Side-chain changes in a minibinder for holo-[acyl-carrier-protein] synthase

Holo-[acyl-carrier-protein] synthase is the enzyme that attaches a phosphopantetheine arm to acyl carrier protein. The site considered here spans helices, a strand and a loop, and mixes hydrophobic side chains with charged ones.

Target sequence: MSGQLVSIGTDIIECVRIAQMIEKHGEIFLQRVFTPREIQYCSSRKAATQHYAGRWAAKEAVLKVLGTGWAKGIQWTDIEVINEVSGAPTLTMHGKAAEIARERGIREVMLSISHCRGYATAFASGIT

Starting binder, 63 residues: SLEEIFEGYEKEFRKEFDKESTDFAMDLMYLIVDSSGGNMTDEEVKEMMRNQVDQLLEEKANQ

Folding the sequences together gives this model.
């Protein structure tokens, strides 16, 4: 029995906004929003800022799938984007975000990320 | 107004945190609000500001 699509979310962000945060705040910003694995991956990429912006958009899109916004207790790092060897992004949820997903009956969240020099966007789907 | 909310929280942050921590918290909040596309109500912004205070206090307690 295949799961049903019950929620979607999307977000778009200007890459320059992410670049400005990195330039001004550095590790404080990176560590508040991204996990160590996300930082290692994004910083290793030629277009590091675009990859960071993609993860920001992905985390915002997932929050829309959960329907809560940044509710008390959810941390940015509760939503972790990991790339497979193929380069495809996959989603792992932790902490309060994972609890809310279970309460909502969401068994899987599928994710797609795209970016260019100016913008990053993401789409997320919640599957029962 | 949103400007008054941000100004009030900035003053409160400066009572407890240094300039660098305060500037970061305020910049992050502006980014989140802008990223929302204007869909956040004043009460949602206030709740998120309170969460930022709680996170900074927790980090301070762990130092």
């Amino acid at each position: 029995m295949s799961g049903q699509l019950v929620s979607i979310g999307t977000d778009i962000i200007e890459c320059v906004r992410i670049a400005q945060m990195i330039e001004k705040h550095g590790e404080i910003f990176l560590q508040r929003v991204f996990t160590p694995r996300e930082i290692q991956y994004c910083s290793s990429r030629k277009a590091a800022t675009q990859h960071y912006a993609g993860r920001w958009a992905a985390k915002e899109a997932v929050l829309k799938v959960l329907g809560t916004g940044w509710a008390k207790g959810i941390q940015w790092t509760d939503i972790e984007v990991i790339n497979e060897v193929s380069g495809a992004p996959t989603l792992t949820m932790h902490g309060k975000a994972a609890e809310i997903a279970r309460e909502r009956g969401i068994r899987e969240v599928m994710l797609s990320i795209s970016h260019c020099r100016g913008y990053a966007t993401a789409f997320a789907s919640g599957i029962t | 107004s949103l400007e008054e909310i941000f100004e009030g929280y900035e003053k409160e942050f400066r009572k407890e945190f240094d300039k660098e921590s305060t500037d970061f918290a305020m910049d992050l909040m502006y980014l989140i609000v802008d990223s929302s596309g204007g869909n956040m109500t004043d009460e949602e912004v206030k709740e998120m500001m309170r969460n930022q205070v709680d996170q900074l206090l927790e980090e301070k307690a762990n130092q």

The binder meets the site with its second and third helices. Each trial alters the template, meaning the best design so far. All structures and outcomes are computed predictions, not measurements, and real binding may differ.

Trial 1 makes the binder changes Phe24Ile and Ser35Tyr in helix 2, and the modelled interface is plausibly less stable. Ile24 loses phenylalanine's contacts with target Met21, Phe29 and Arg32. Tyr35 trades hydrogen bonds to target Asp11 and Trp56 for one to Glu14 and some nearby packing. Either change could be responsible.

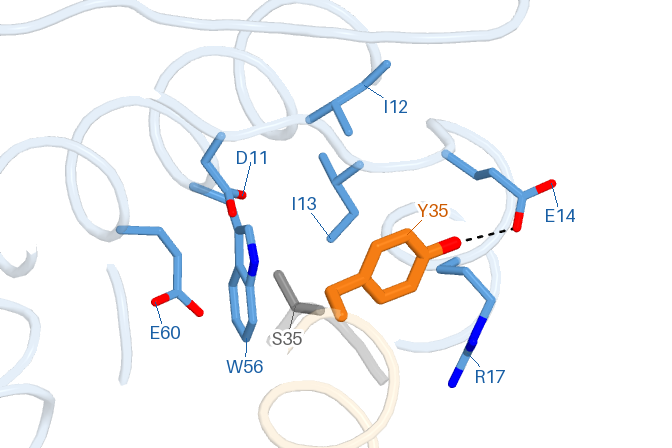
Ser35Tyr, with the old side chain gray, the new one orange and target residues, including Asp11, Glu14 and Trp56, blue. Here and below, any dashes link polar atoms that lie close in one sampled model; the description keeps to bonds found in a majority of the models.

Trial 2 introduces Asp27Phe in helix 2, and the prediction is that binding weakens greatly. Aspartate makes a salt bridge to target Lys24 and a hydrogen bond to target His25. Phenylalanine can make neither, which may explain the loss, although its own placement is uncertain.

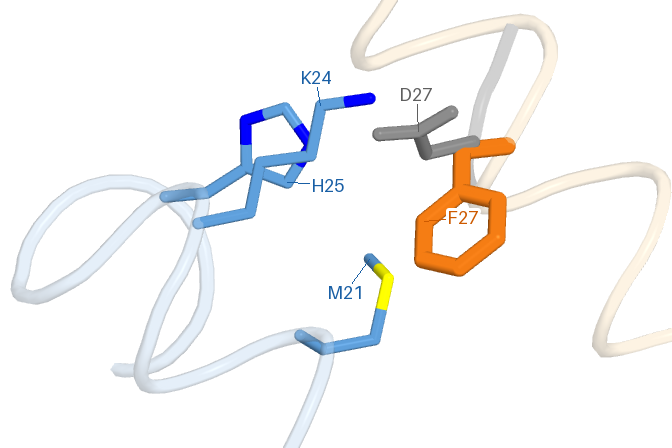
Asp27Phe beside target Met21, Lys24 and His25.

With Asn51Asp in trial 3, the binder is expected to bind about as tightly. Both versions of this helix 3 residue only graze the target loop around Ala71, so the added charge probably has little to act on. The template stays.

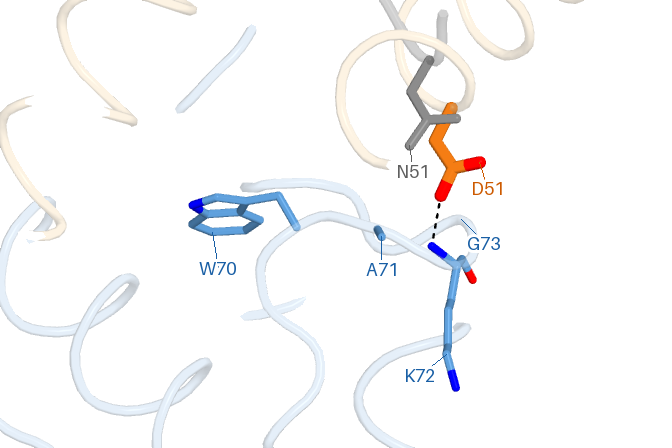
Asn51Asp beside target Trp70, Ala71, Lys72 and Gly73.

Trial 4 pairs Met48Thr with Val53Met in helix 3 and is predicted to outperform the template. Thr48 largely withdraws from target Trp70, while binder Ile32 gains contact with that residue and binder Asn51 hydrogen-bonds to its backbone. Position 53 has no lasting target contact before or after. The loop may fit better, but neither change can be credited alone. Both are carried forward.

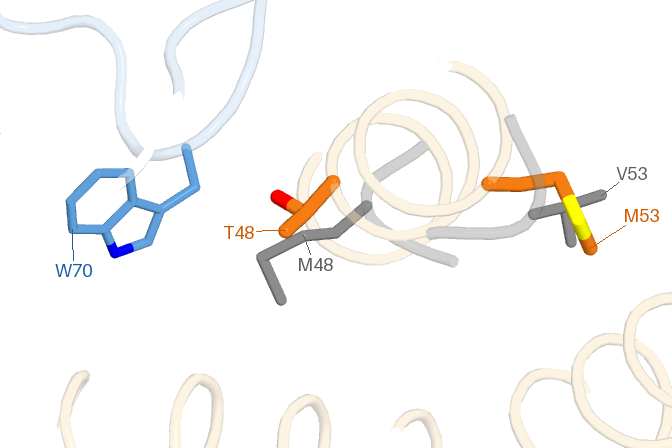
Met48Thr and Val53Met with target Trp70.

After Leu28Arg and Ile32Val in trial 5, both in helix 2, the computed interface is plausibly less stable. Val32 keeps isoleucine's partners, target Trp56, Trp70 and Trp76. Arg28 leaves target Met21 and Trp56 for Trp76, making a charge in hydrophobic surroundings the likelier cause.

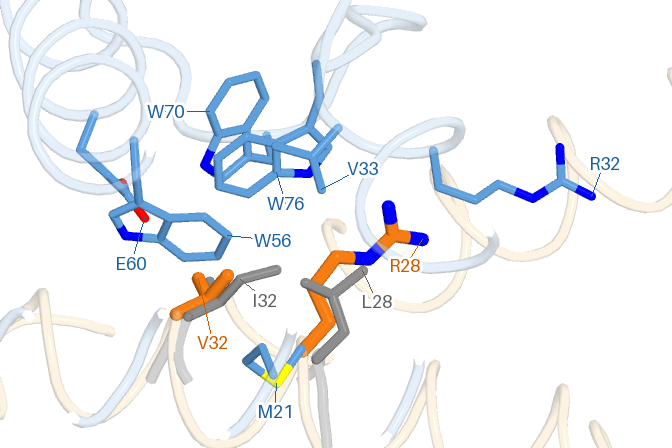
Leu28Arg and Ile32Val among target Met21, Trp56, Trp70 and Trp76.

Trial 6 combines Asp27Ser with Leu56Val, and the prediction is that binding hardly changes. Serine gives up the salt bridge to target Lys24 but keeps the hydrogen bond to His25, suggesting that a small polar group can suffice. In helix 3, Val56 scarcely reaches target Arg32, against which leucine rests. Neither change is kept.

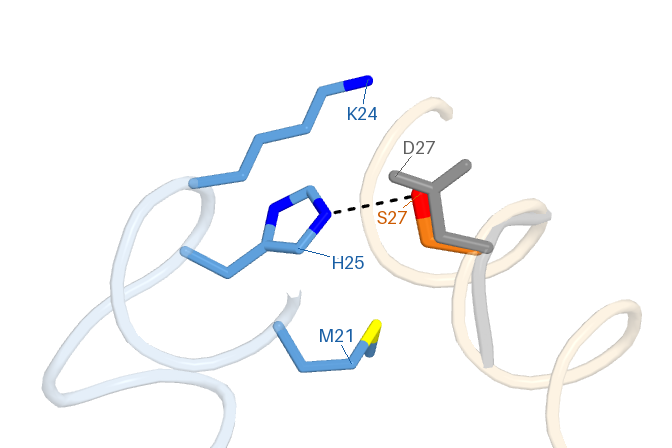
Asp27Ser beside target Met21, Lys24 and His25.

With Leu28Arg alone in trial 7, the binder is expected to bind less tightly. Packing against target Met21 and Trp56 again disappears, as does the hydrogen bond from binder Ser35 to target Trp56. Arginine is thus unfavorable even without Ile32Val, probably because this patch accommodates charge poorly.

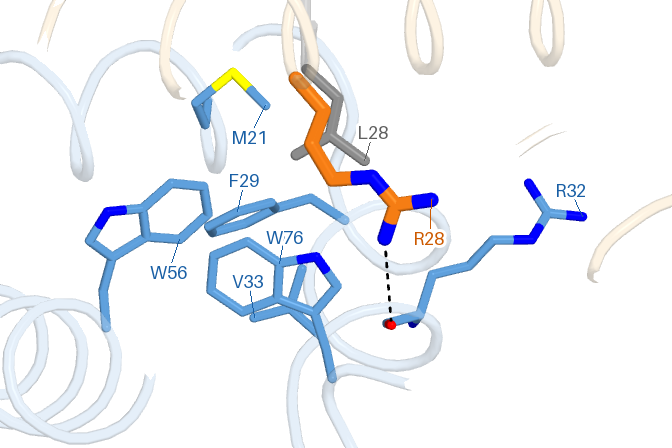
Leu28Arg among target Met21, Trp56 and Trp76.

Trial 8, Gln55Met in helix 3, roughly matches the template in predicted binding. Methionine still lies against target Gln75 but cannot make glutamine's hydrogen bond to the backbone of target Ile74. That bond seems dispensable here, and the template stays.

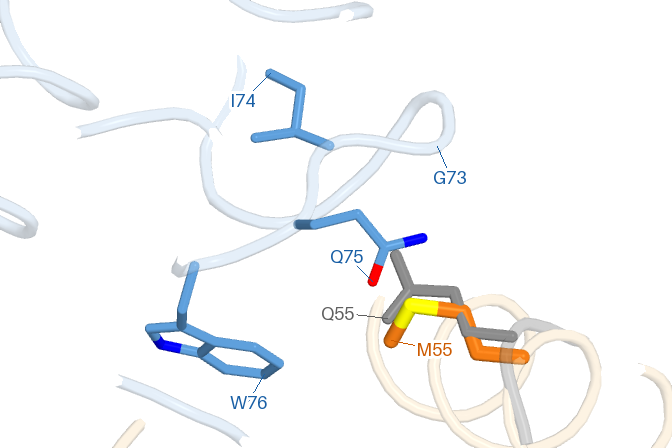
Gln55Met beside target Ile74 and Gln75.

After Ser35Asn in trial 9, the modelled interface is plausibly more stable. Serine hydrogen-bonds to target Asp11 and Trp56, whereas asparagine only brushes them and their neighbors. Elsewhere, binder Glu20 gains contact with target Ile28. These contacts do not readily explain the improvement. Asn35 enters the template.

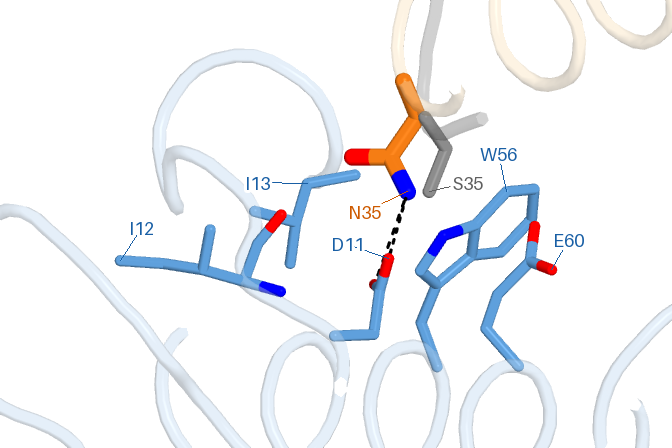
Ser35Asn among target Asp11, Ile12, Ile13, Trp56 and Glu60.

Trial 10 combines Leu31Phe in helix 2 with Asn35Ser, and the prediction is much weaker binding. Phe31 keeps leucine's contacts with target Arg17 and Trp56 and adds Ile13, Ile18 and Met21, while position 35 remains loosely engaged. Undoing the previous gain probably costs something, and the ring may crowd the site despite its extra contacts.

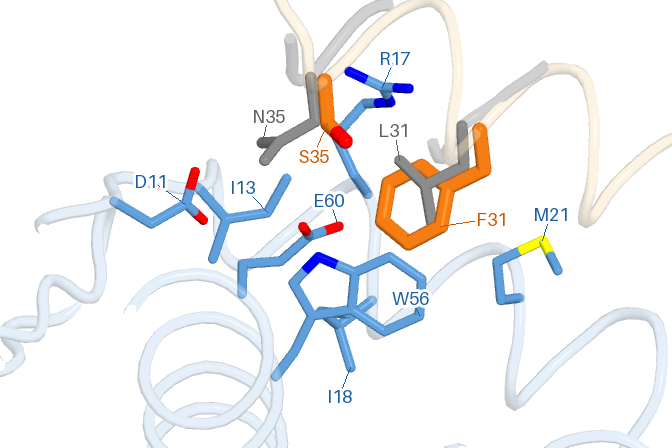
Leu31Phe and Asn35Ser among target Ile13, Arg17, Ile18, Met21 and Trp56.

With Phe24Asp and Asn51Leu in trial 11, the binder is expected to bind less tightly. Asp24 gains a salt bridge to target Arg32 but loses contact with Met21 and puts a charge beside hydrophobic residues. Leu51 forfeits the hydrogen bonds that asparagine now makes to the backbone of target Trp70, Gly73 and Ile74. Both losses may contribute.

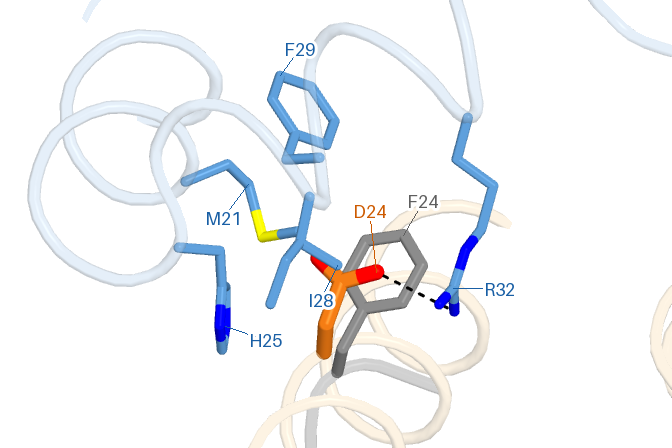
Phe24Asp among target Met21, His25, Ile28, Phe29 and Arg32.

Trial 12, Glu20Leu with Leu56Glu, is predicted to stand about level with the template. In helix 2, Leu20 loses glutamate's contact with target Ile28, while Glu56 replaces packing against target Arg32 with a salt bridge. The effects may be small or may cancel, and neither change is kept.

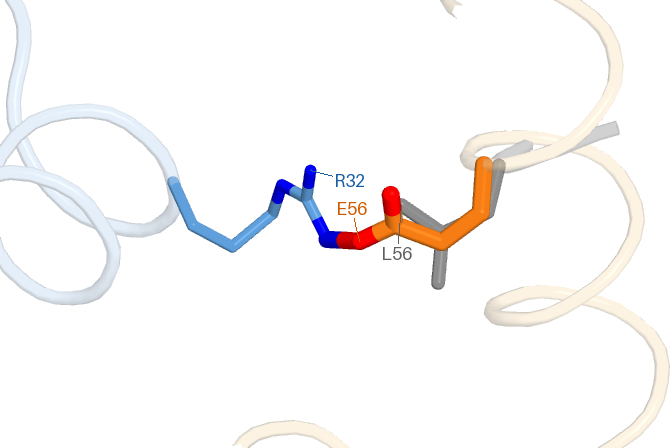
Leu56Glu beside target Arg32.

After Phe24Leu and Asn35Trp in trial 13, the computed interface is plausibly far less stable. Leu24 no longer reaches target Met21, and Trp35 merely skims target Asp11. Binder Ile32 also loses target Trp56, which suggests that the bulky new ring disturbs the seating of helix 2, although the two changes cannot be separated.

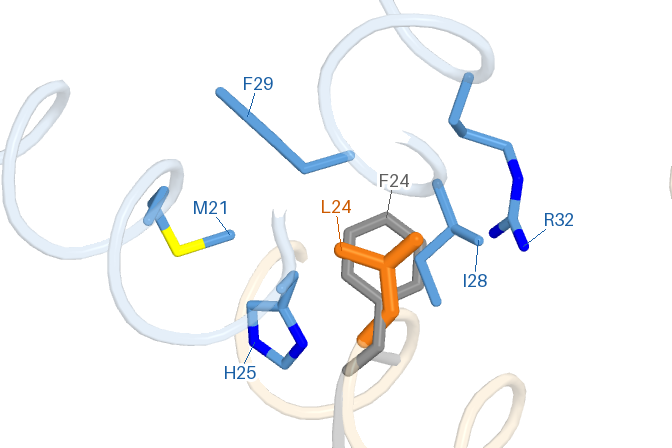
Phe24Leu among target Met21, His25, Ile28, Phe29 and Arg32.

Trial 14 makes Ser21Ile and Leu28Met in helix 2, and the prediction is that binding strengthens. Ile21 rests against target Ile28, where serine has no steady contact. Met28 retains target Met21 and Trp56 and adds Phe29, Val33 and Trp76, perhaps because a flexible, uncharged chain fills this pocket well. Either change may supply the gain, and both enter the template.

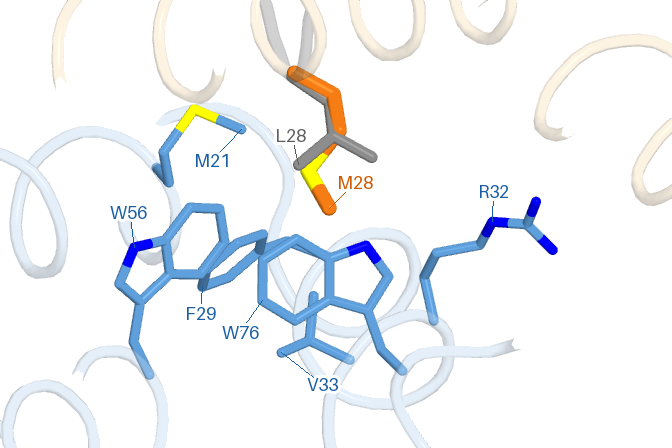
Leu28Met among target Met21, Phe29, Val33, Trp56 and Trp76.

With Ile32Ala in trial 15, the binder is expected to bind less tightly. Isoleucine packs against target Trp56, Trp70 and Trp76, while alanine makes only a glancing contact with Trp56. A methyl group is apparently too small to fill the space among these rings.

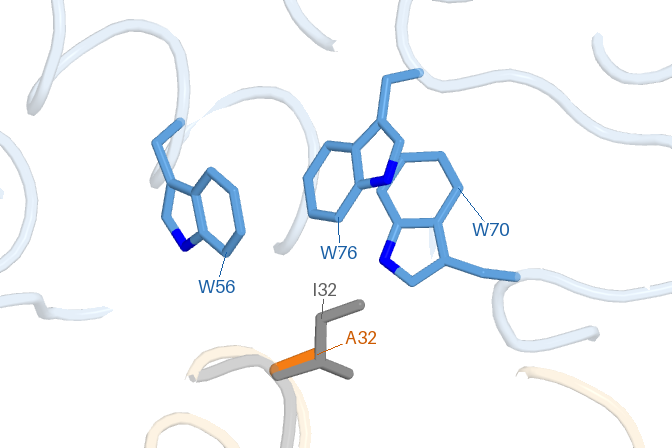
Ile32Ala among target Trp56, Trp70 and Trp76.

Trial 16 pairs Met28Trp with Gln55Leu and is predicted to underperform the template. Trp28 gains target Arg32 but loses Met21 and Phe29, perhaps because a rigid ring cannot follow the pocket. Leu55 loses hydrogen bonds to target Arg32 and the Ile74 backbone. The earlier tolerance of Gln55Met points toward position 28 without isolating it.

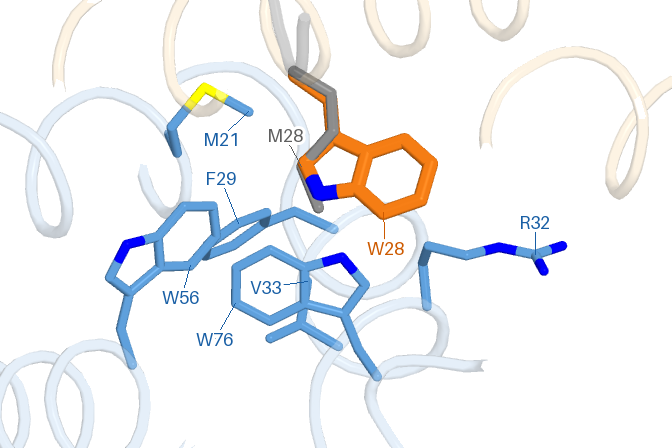
Met28Trp among target Met21, Phe29, Arg32, Trp56 and Trp76.

The best design overall is that of trial 14, which carries Ser21Ile, Leu28Met, Ser35Asn, Met48Thr and Val53Met. Its predicted binding is far better than that of the start, and its interface is modelled with confidence.

Final binder: SLEEIFEGYEKEFRKEFDKEITDFAMDMMYLIVDNSGGNMTDEEVKETMRNQMDQLLEEKANQ

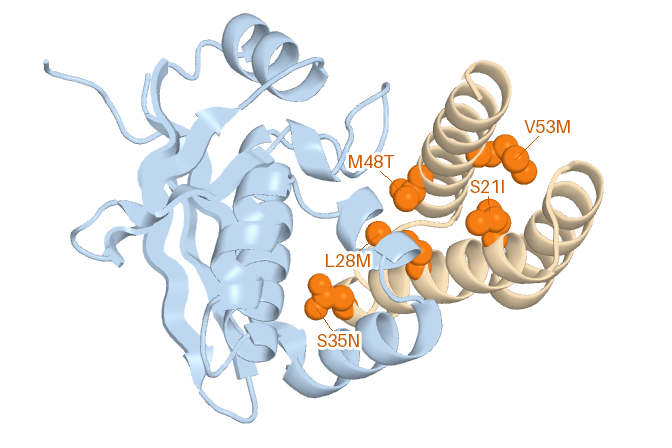
The final complex, with the target pale blue, the binder pale orange and side chains that differ from the start as orange spheres.

The predictions favor a binder whose second helix presents a well-fitted hydrophobic face. Phe24 spans the target patch around Met21 and Phe29, flexible Met28 reaches from there to target Trp56 and Trp76, and Ile32 sits among the target's tryptophans. Binder Leu31 and Ile21 flank them, against target Trp56 and Ile28 respectively.

Around this face, the predictions favor compact polar residues: aspartate or serine at binder position 27 for target His25, and asparagine at 35, which in the final model hydrogen-bonds to target Trp56 and the Ile12 backbone. On helix 3, Asn51 bonds to the target loop's backbone and Glu59 pairs with target Arg32, while Thr48 and Met53 are supported only as a pair. Binder positions 55 and 56 tolerate some variation. The changes to avoid are phenylalanine at 27, arginine at 28 and alanine at 32 and, on the less certain evidence of paired changes, large rings at 28, 31 or 35 and loss of the ring at 24.